The site on this cysteine dioxygenase, from a Myxococcales bacterium, posed a mixed chemical problem. An exposed strand offered backbone hydrogen bonds, but it was surrounded by arginines, acidic side chains and loops bearing nonpolar residues, and a partner had to accommodate them all at close quarters.

The target sequence was: MVVGRSDTFHDRQILAQPWADFCAVLDQQDMAWSKRFAAIRKRMDAIDLDTLPNELQCPVVACYRRTVVGALHTPTEPGFEGVLAHWRIGCITPVHGHPPVVMYAALSGKYRMVMYRLTDDGVEATGETVMEAGDHLFHVGEGERYDHFIHSVECLEEGWTLNLYSDDARKGLVFRG

The starting design, a 63-residue minibinder, was: MKEEEYKLPEGRILKVRKEGYEVIAKVFDKDGKKIYRTELQLGKNATPEDIQEFIQEVIKQFQ

The two are predicted to dock like this:
């Protein structure tokens, strides 16, 4: 059984209704990922940018800020975590992996992603793509590993992303490529 | 910096730590339940005063 909950900001929940809707979709564990992804994309697309809290914008001394909007835990672990991120132009992440399931939406802004694969000695770039407002990038990997969907991300235009992960994204392995 | 604690209203506690160029802020309620997490990736020129300003902004959000 999967029990959903939201982390809150001050005396209000961040993206409470979208998060509850995501949890309801994710709780349908017999539904194929292609169908769950389609439902999640629809809910991400419905988010009104004017409702995003200005207090969670990245300060000028940082290049991005990520804030947990909710966590969905099972009695045995792991569950899903939702993250709202604000990116400043020029920010570049380390090359890093993720938990097995990643659902990434560019709510606004523009981002260049370089994709990587594992090699015997580390990682090797395999391609790149650009995400613009309204774009999604979803991935499902197999196995209890944290080197799925290895990428680096560069912010080309300031904006917001919403990311859902099947575990704490901080567990993703970091590579030096 | 070591993990620092700040008292907030209603028995809440803010814990802040730095890991490399990241600053991680967590808020716990009076029962020890985590109710908020926000994180920064700092720019290369960020100063201890810049981190303190961020901490004060988070504290202000919980007033």
């Amino acid at each position: 059984m999967v029990v959903g909950r939201s982390d809150t900001f001050h005396d209000r929940q961040i993206l409470a209704q979208p998060w509850a809707d995501f949890c309801a979709v994710l709780d349908q564990q017999d539904m194929a990922w292609s169908k769950r992804f389609a439902a999640i994309r629809k809910r991400m697309d419905a988010i009104d940018l004017d409702t995003l809290p200005n207090e969670l914008q990245c300060p000028v001394v940082a290049c991005y800020r990520r804030t947990v909007v909710g966590a969905l835990h099972t009695p045995t672990e792991p569950g899903f975590e939702g993250v709202l991120a604000h990116w400043r132009i020029g920010c570049i992440t380390p090359v890093h992996g993720h938990p097995p399931v990643v659902m990434y939406a560019a709510l606004s802004g523009k981002y260049r992603m370089v994709m990587y694969r594992l090699t015997d000695d580390g990682v090797e770039a395999t391609g790149e793509t650009v995400m613009e407002a309204g774009d999604h990038l979803f991935h499902v990997g197999e196995g209890e590993r944290y080197d799925h969907f290895i990428h680096s991300v560069e912010c080309l235009e300031e904006g917001w992303t919403l990311n859902l992960y099947s575990d704490d994204a901080r567990k993703g392995l970091v590579f030096r490529g | 910096m070591k993990e620092e604690e700040y008292k907030l209203p209603e028995g809440r506690i803010l814990k802040v730590r730095k890991e490399g160029y990241e600053v991680i802020a967590k808020v716990f309620d009076k029962d020890g339940k985590k109710i908020y997490r926000t994180e920064l990736q700092l720019g290369k020129n960020a100063t201890p005063e810049d981190i303190q300003e961020f901490i004060q902004e988070v504290i202000k959000q919980f007033q």

Every structure and every effect on binding described here was computed, not measured. In the starting model, the binder's fourth strand, from Ile35 to Gln41, ran alongside target residues Cys63 to Val68. Glutamates on neighbouring binder strands reached target Arg170, and the binder's helix touched target Phe9, Glu55 and Val61. Each mutant carried one swap in the binder and was compared with the reference, meaning the best design up to that point.

Within the binder, leucine in place of Ile35 decreased the predicted affinity for the target. The isoleucine had made a backbone hydrogen bond with target Thr8, which the leucine only grazed, and binder Gln61 came away from target Phe9. A beta-branched side chain suits an extended backbone, so isoleucine may have held this end of the strand in better position.

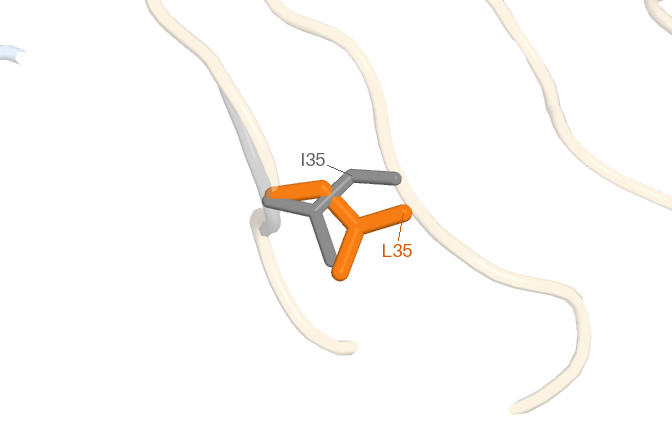
Leucine (orange) in place of Ile35 (gray), with the old binder laid onto the new pose and no target residue (blue in other close-ups) near enough to draw. Throughout, dashed lines are the polar contacts of just the one model drawn; the discussion ignores those that don't recur across predictions.

With phenylalanine in place of Leu40, the mutant's computed affinity sank far below the reference. The leucine had nestled against target Pro59, Ala62 and Arg65. The mutant could not be placed reliably, so its contacts were unknown, but the ring was plausibly too bulky for that space.

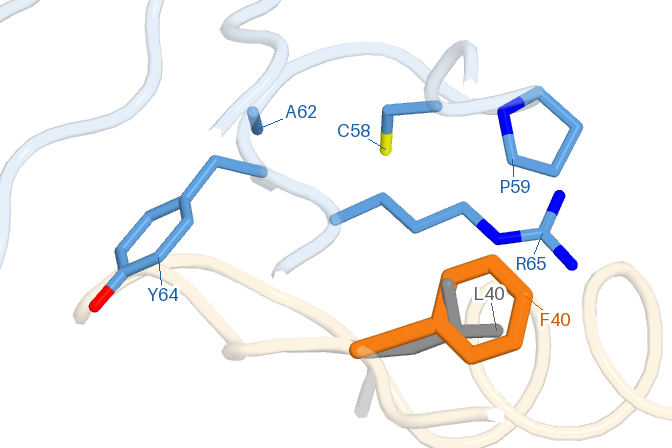
Phenylalanine in place of Leu40, with target Cys58, Pro59, Ala62, Tyr64 and Arg65.

Applied to the reference, glycine in place of Lys33 was predicted to be neutral for binding. Neither residue at this loop position kept a steady hold on the target. Elsewhere, binder Glu22 gained bonds to target Tyr64 and Arg66 while binder Gln61 lost contacts with target Phe9 and Glu55, changes that may have offset each other.

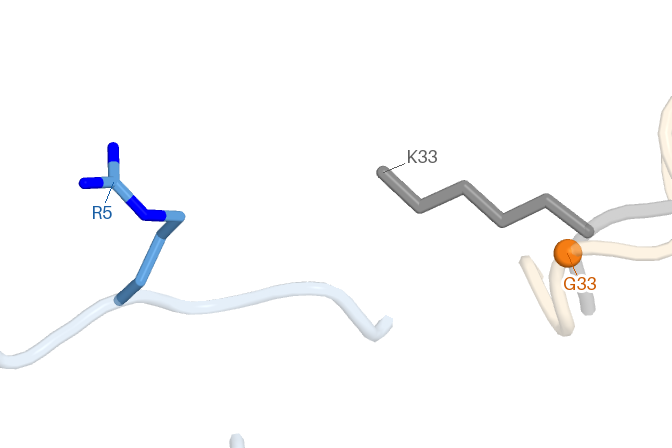
Glycine in place of Lys33, with target Arg5.

Serine in place of Arg37 did not appreciably alter the modelled affinity. This fourth-strand arginine had formed salt bridges with target Glu81 and Asp168. Serine gave those up but kept the backbone hydrogen bond and packing with target Val68. Salt bridges often do little more than repay the cost of desolvating their charges, which could explain the tolerance.

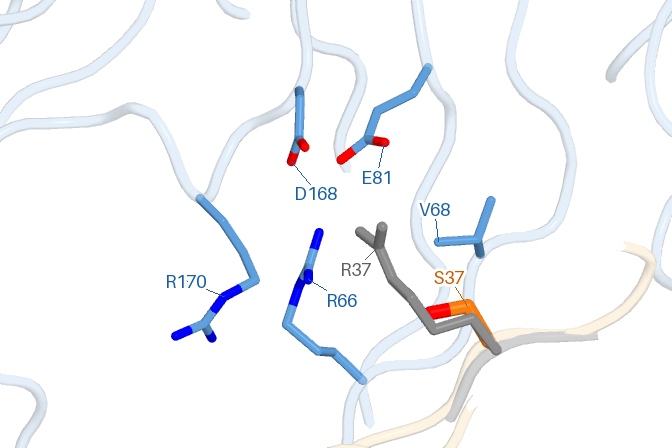
Serine in place of Arg37, with target Arg66, Val68, Glu81, Asp168 and Arg170.

The mutant with isoleucine in place of Glu19 stayed about level with the reference in predicted affinity. The second strand lost its salt bridge to target Arg170, and the isoleucine found no lasting partner. Binder Glu22 and Glu39 still paired with that arginine, and binder Arg17 no longer sat close to it, so the loss was probably cushioned.

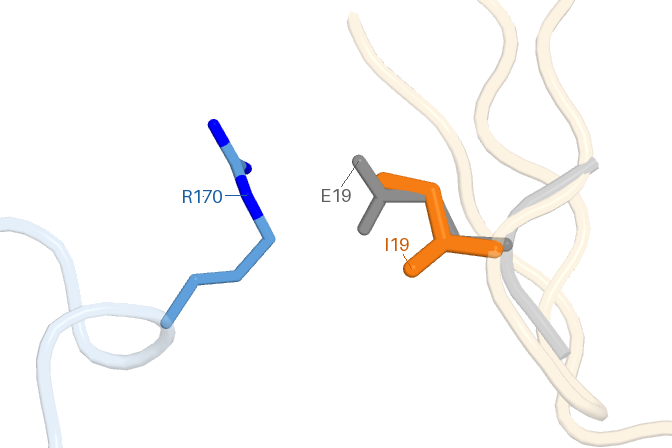
Isoleucine in place of Glu19, with target Arg170.

Applied to the reference, still the starting design, glutamate in place of Lys34 favored binding in the model, and this mutant became the new reference. The loop lysine had only brushed target Asp7, and the glutamate only brushed target Thr8. Binder Tyr36 and Phe62 now leaned on target Arg12, binder Tyr36 and Gln61 left target Phe9, and binder Arg37 was no longer near the like charge of target Arg66. A more negative binder may suit this arginine-rich surface, although the glutamate's own contacts did not explain the gain.

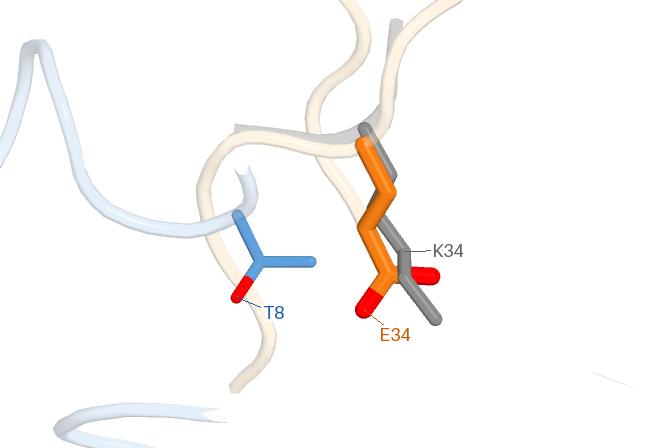
Glutamate in place of Lys34, with target Thr8.

Within the binder, which now carried Glu34, lysine in place of Glu19 left the predicted affinity essentially unchanged. A salt bridge with target Arg170 gave way to a positive charge close to that arginine. A flexible lysine can turn toward solvent, perhaps softening the repulsion. Together with the earlier isoleucine, it suggested that this bridge contributed little.

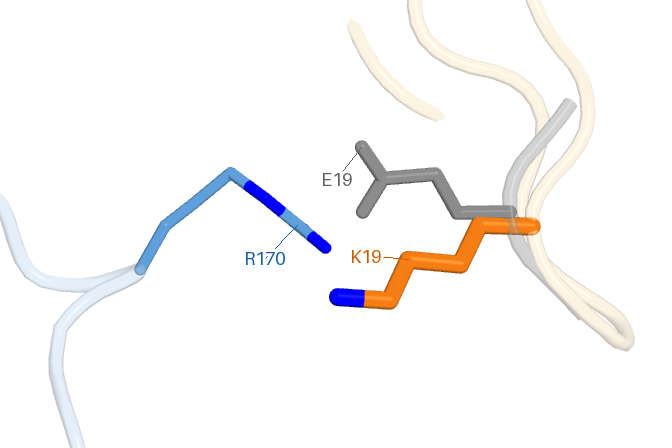
Lysine in place of Glu19, with target Arg170.

With isoleucine in place of Val58, the computed affinity remained close to that of the reference. The valine, on the helix, had made only glancing contact with target Arg65, and the isoleucine made none that persisted. Binder Phe62 also slipped off target Arg12, at no evident cost.

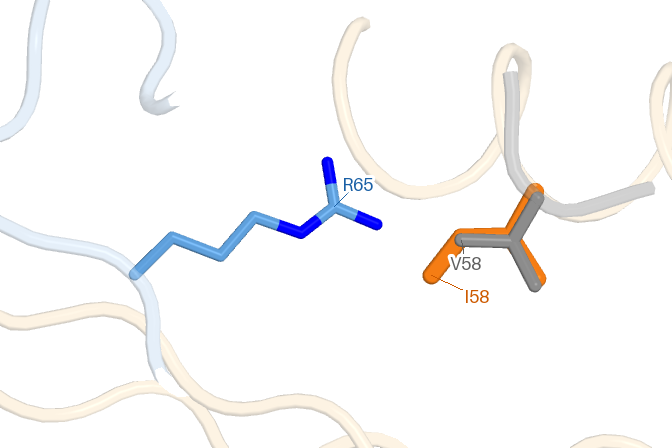
Isoleucine in place of Val58, with target Arg65.

Introduced into the reference, valine in place of Phe62 was neutral for predicted binding. The ring at the end of the helix had rested on target Arg12, whereas the shorter valine had no regular partner. Binder Tyr36 regained target Phe9, and binder Gln61 formed a hydrogen bond to target Arg65. Either these compensated or, as the previous mutant implied, the ring's contact was worth little.

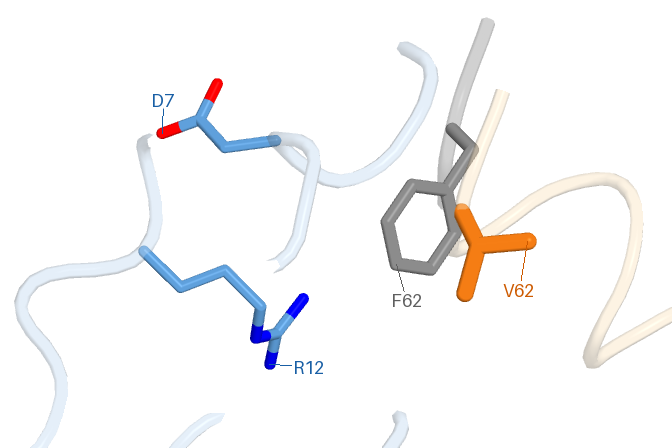
Valine in place of Phe62, with target Asp7 and Arg12.

Lysine in place of Glu39 sharply decreased the binder's predicted affinity. From the middle of the fourth strand, the glutamate had bridged target Arg66 and Arg170. Lysine preserved the backbone hydrogen bond with Arg66 but set a positive charge beside it. Binder Glu22 and Ile24 also lost their hold on target Arg170, and binder Arg37 parted from target Asp168. Unlike position 19, this acid appeared to organize the surrounding charged network.

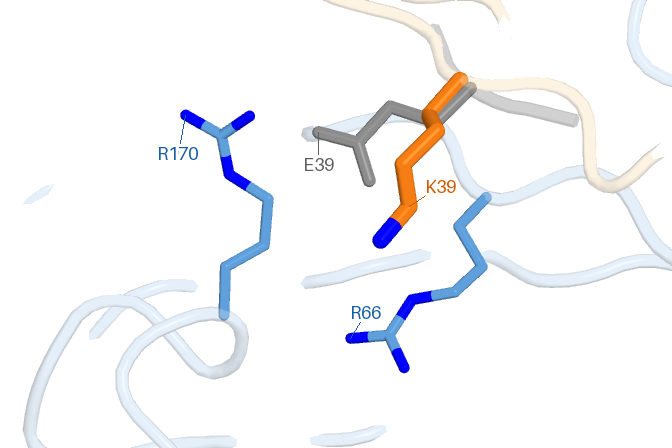
Lysine in place of Glu39, with target Arg66 and Arg170.

The mutant with histidine in place of Leu40 fell far below the reference in modelled affinity. No trustworthy arrangement of the complex emerged to compare with leucine's fit against target Pro59, Ala62 and Arg65. A rigid, polar ring was presumably a poor substitute for an aliphatic side chain there.

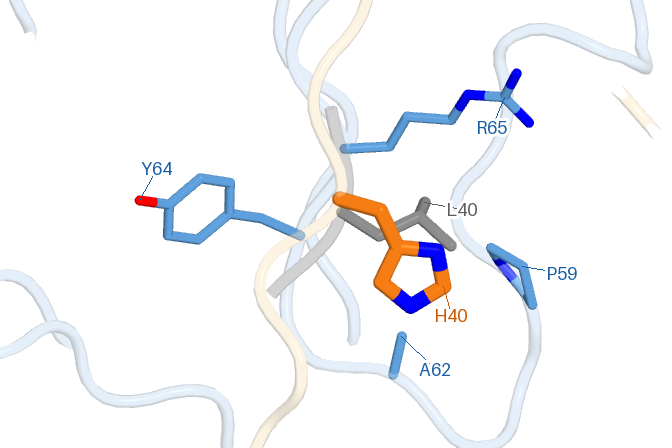
Histidine in place of Leu40, with target Pro59, Ala62, Tyr64 and Arg65.

Applied to the reference, lysine in place of Leu40 was predicted to disfavor binding heavily, and the docking was again uncertain. In leucine's niche, lysine would have brought a positive charge up against target Arg65. With aromatic, polar and charged replacements all faring badly, the likeliest reading was that the niche required both leucine's shape and its nonpolar character.

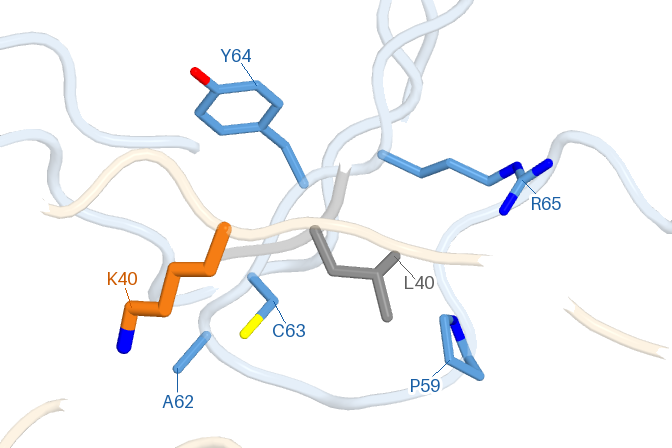
Lysine in place of Leu40, with target Pro59, Ala62, Cys63, Tyr64 and Arg65.

Within the binder, proline in place of Glu39 greatly reduced the computed affinity. There was no dependable model of this complex, so any explanation rested on chemistry. Proline has no carboxylate for target Arg66 and Arg170 and no amide hydrogen for strand pairing, and its ring probably distorted the strand as well.

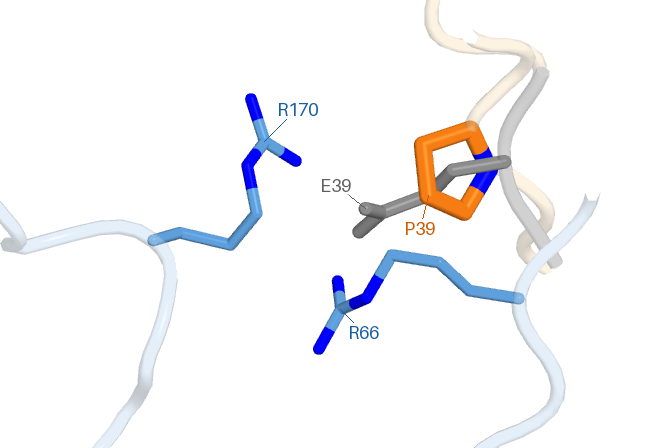
Proline in place of Glu39, with target Arg66 and Arg170.

With glutamine in place of Thr38, the predicted affinity dropped far beneath the reference. This fourth-strand threonine had hydrogen-bonded to and packed against both target Arg65 and Thr67. Glutamine kept only Arg65, and the binder shifted. Contacts appeared between binder Tyr21 and target Pro94, and between binder Leu40 and target Val60 and Cys63. Meanwhile binder Arg12 lost target Asp11, binder Ile24 lost target Arg170, and binder Tyr36 lost target Arg12. The longer side chain apparently could not fit without unseating its neighbours.

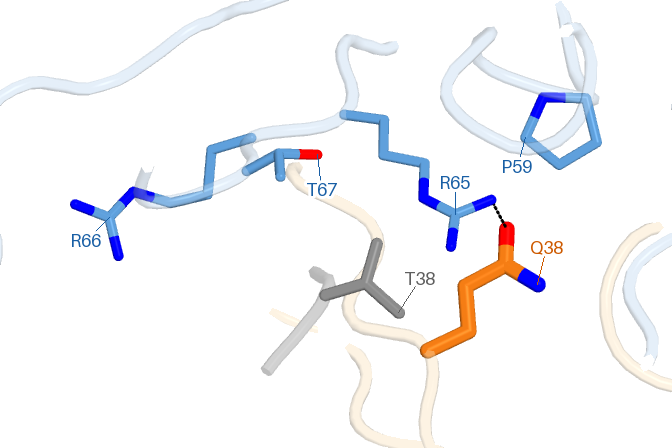
Glutamine in place of Thr38, with target Pro59, Arg65, Arg66 and Thr67.

Introduced into the reference, isoleucine in place of Tyr36 strongly disfavored binding in the model. From the fourth strand, the tyrosine had spanned target Arg12, Ile14 and Thr67, whereas isoleucine lay only against target His10. Binder Phe62 likewise moved from target Arg12 to His10. The ring's reach seemed to matter, since it let one side chain engage both the target's N-terminal segment and its strand.

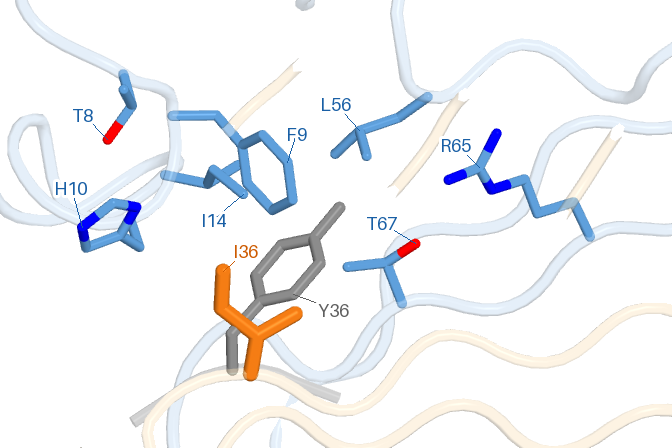
Isoleucine in place of Tyr36, with target residues including Phe9, His10, Ile14, Arg65 and Thr67.

Leucine in place of Gly43 increased the binder's predicted affinity, and the swap joined Glu34 in a new reference. In the loop after the fourth strand, glycine had offered only a backbone hydrogen bond to target Val61. Leucine retained that bond and laid its side chain across target Val61, Ala62 and Cys63. The gain probably came from covering this nonpolar patch without giving up existing contacts.

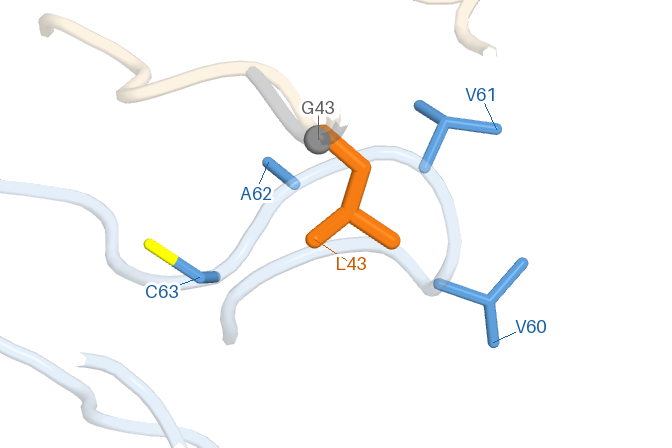
Leucine in place of Gly43, with target Val60, Val61, Ala62 and Cys63.

The mutant with glutamate in place of Pro48 held roughly level with that reference in computed affinity. Neither residue, near the start of the helix, engaged the target consistently. Extra negative charge evidently did not help at just any position.

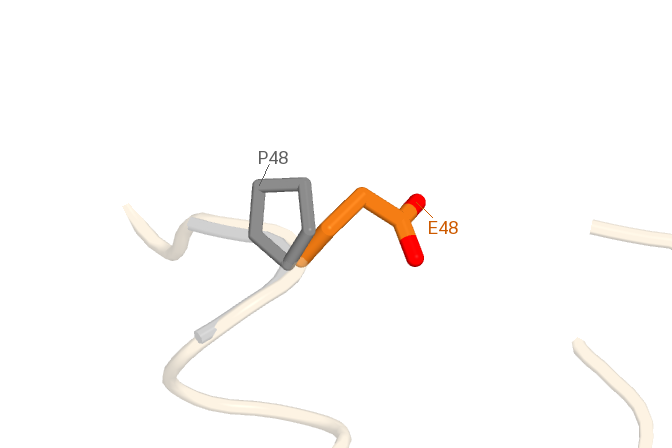
Glutamate in place of Pro48, with no target residue near enough to draw.

Applied to the reference, valine in place of Ile24 was expected to make little difference to binding. The third-strand isoleucine had pressed against target Arg170, which the smaller valine scarcely reached. Binder Glu22 lost a salt bridge to target Arg66, but binder Tyr36 picked up target Phe9 and binder Arg17 drew away from target Arg170, so small losses and gains may have balanced.

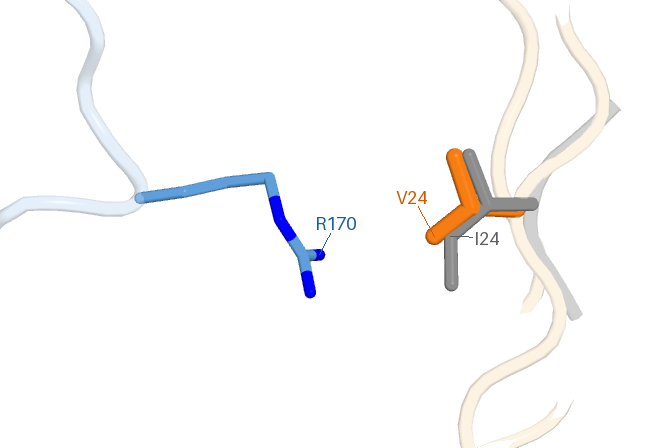
Valine in place of Ile24, with target Arg170.

Within the binder, glutamine in place of Arg37 left the modelled affinity about where it was. Like serine, glutamine surrendered the salt bridges to target Glu81 and Asp168 while keeping the backbone bond and packing with target Val68. Both swaps pointed to a position that contributed more through strand pairing than through charge.

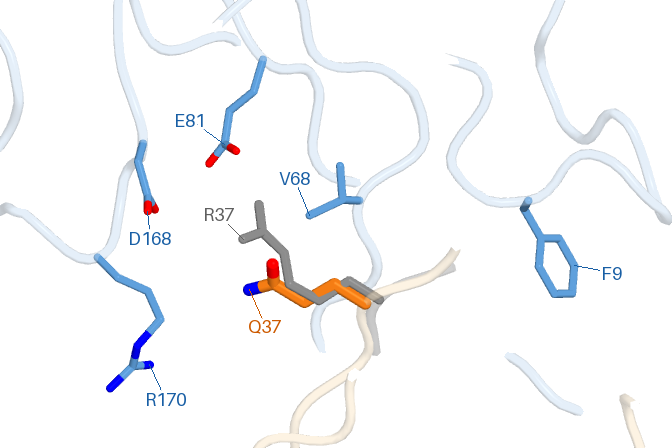
Glutamine in place of Arg37, with target Phe9, Val68, Glu81, Asp168 and Arg170.

The best design overall carried two swaps, glutamate in place of Lys34 and leucine in place of Gly43. It was predicted to bind far better than the starting design, and its interface was modelled with confidence.

Its sequence was: MKEEEYKLPEGRILKVRKEGYEVIAKVFDKDGKEIYRTELQLLKNATPEDIQEFIQEVIKQFQ

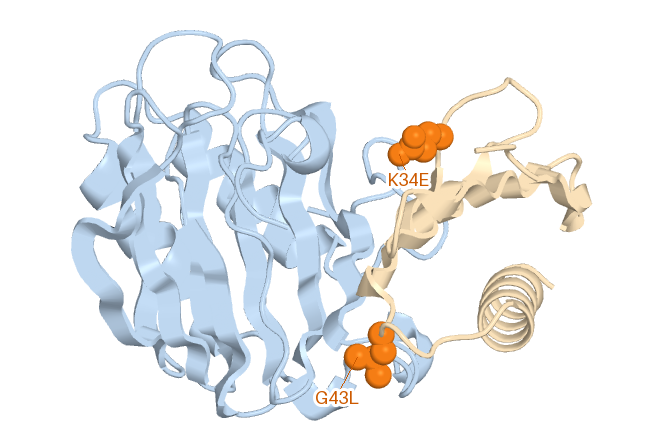
The final complex, with the target in pale blue, the binder in pale orange and the changed side chains, Glu34 and Leu43, as orange spheres.

What the predictions favored was a binder strand paired with target Cys63 to Val68, with four side chains carrying the interface. Position 36 was best served by a long aromatic residue, tyrosine, reaching target Thr67 and the N-terminal segment. Position 38 suited a compact threonine bonded to target Arg65 and Thr67, position 39 an acid between target Arg66 and Arg170, and position 40 a leucine fitted against target Pro59, Ala62 and Arg65. In the flanking loops, the models preferred glutamate to lysine at 34, and a leucine at 43 to cover target Val61 to Cys63. Binder positions 19, 24, 33, 37, 48, 58 and 62 tolerated the swaps tried, even where salt bridges were lost. The changes to avoid, on these predictions, were a ring or a positive charge at 40, lysine or proline at 39, the longer glutamine at 38, isoleucine at 36 and, less severely, leucine at 35.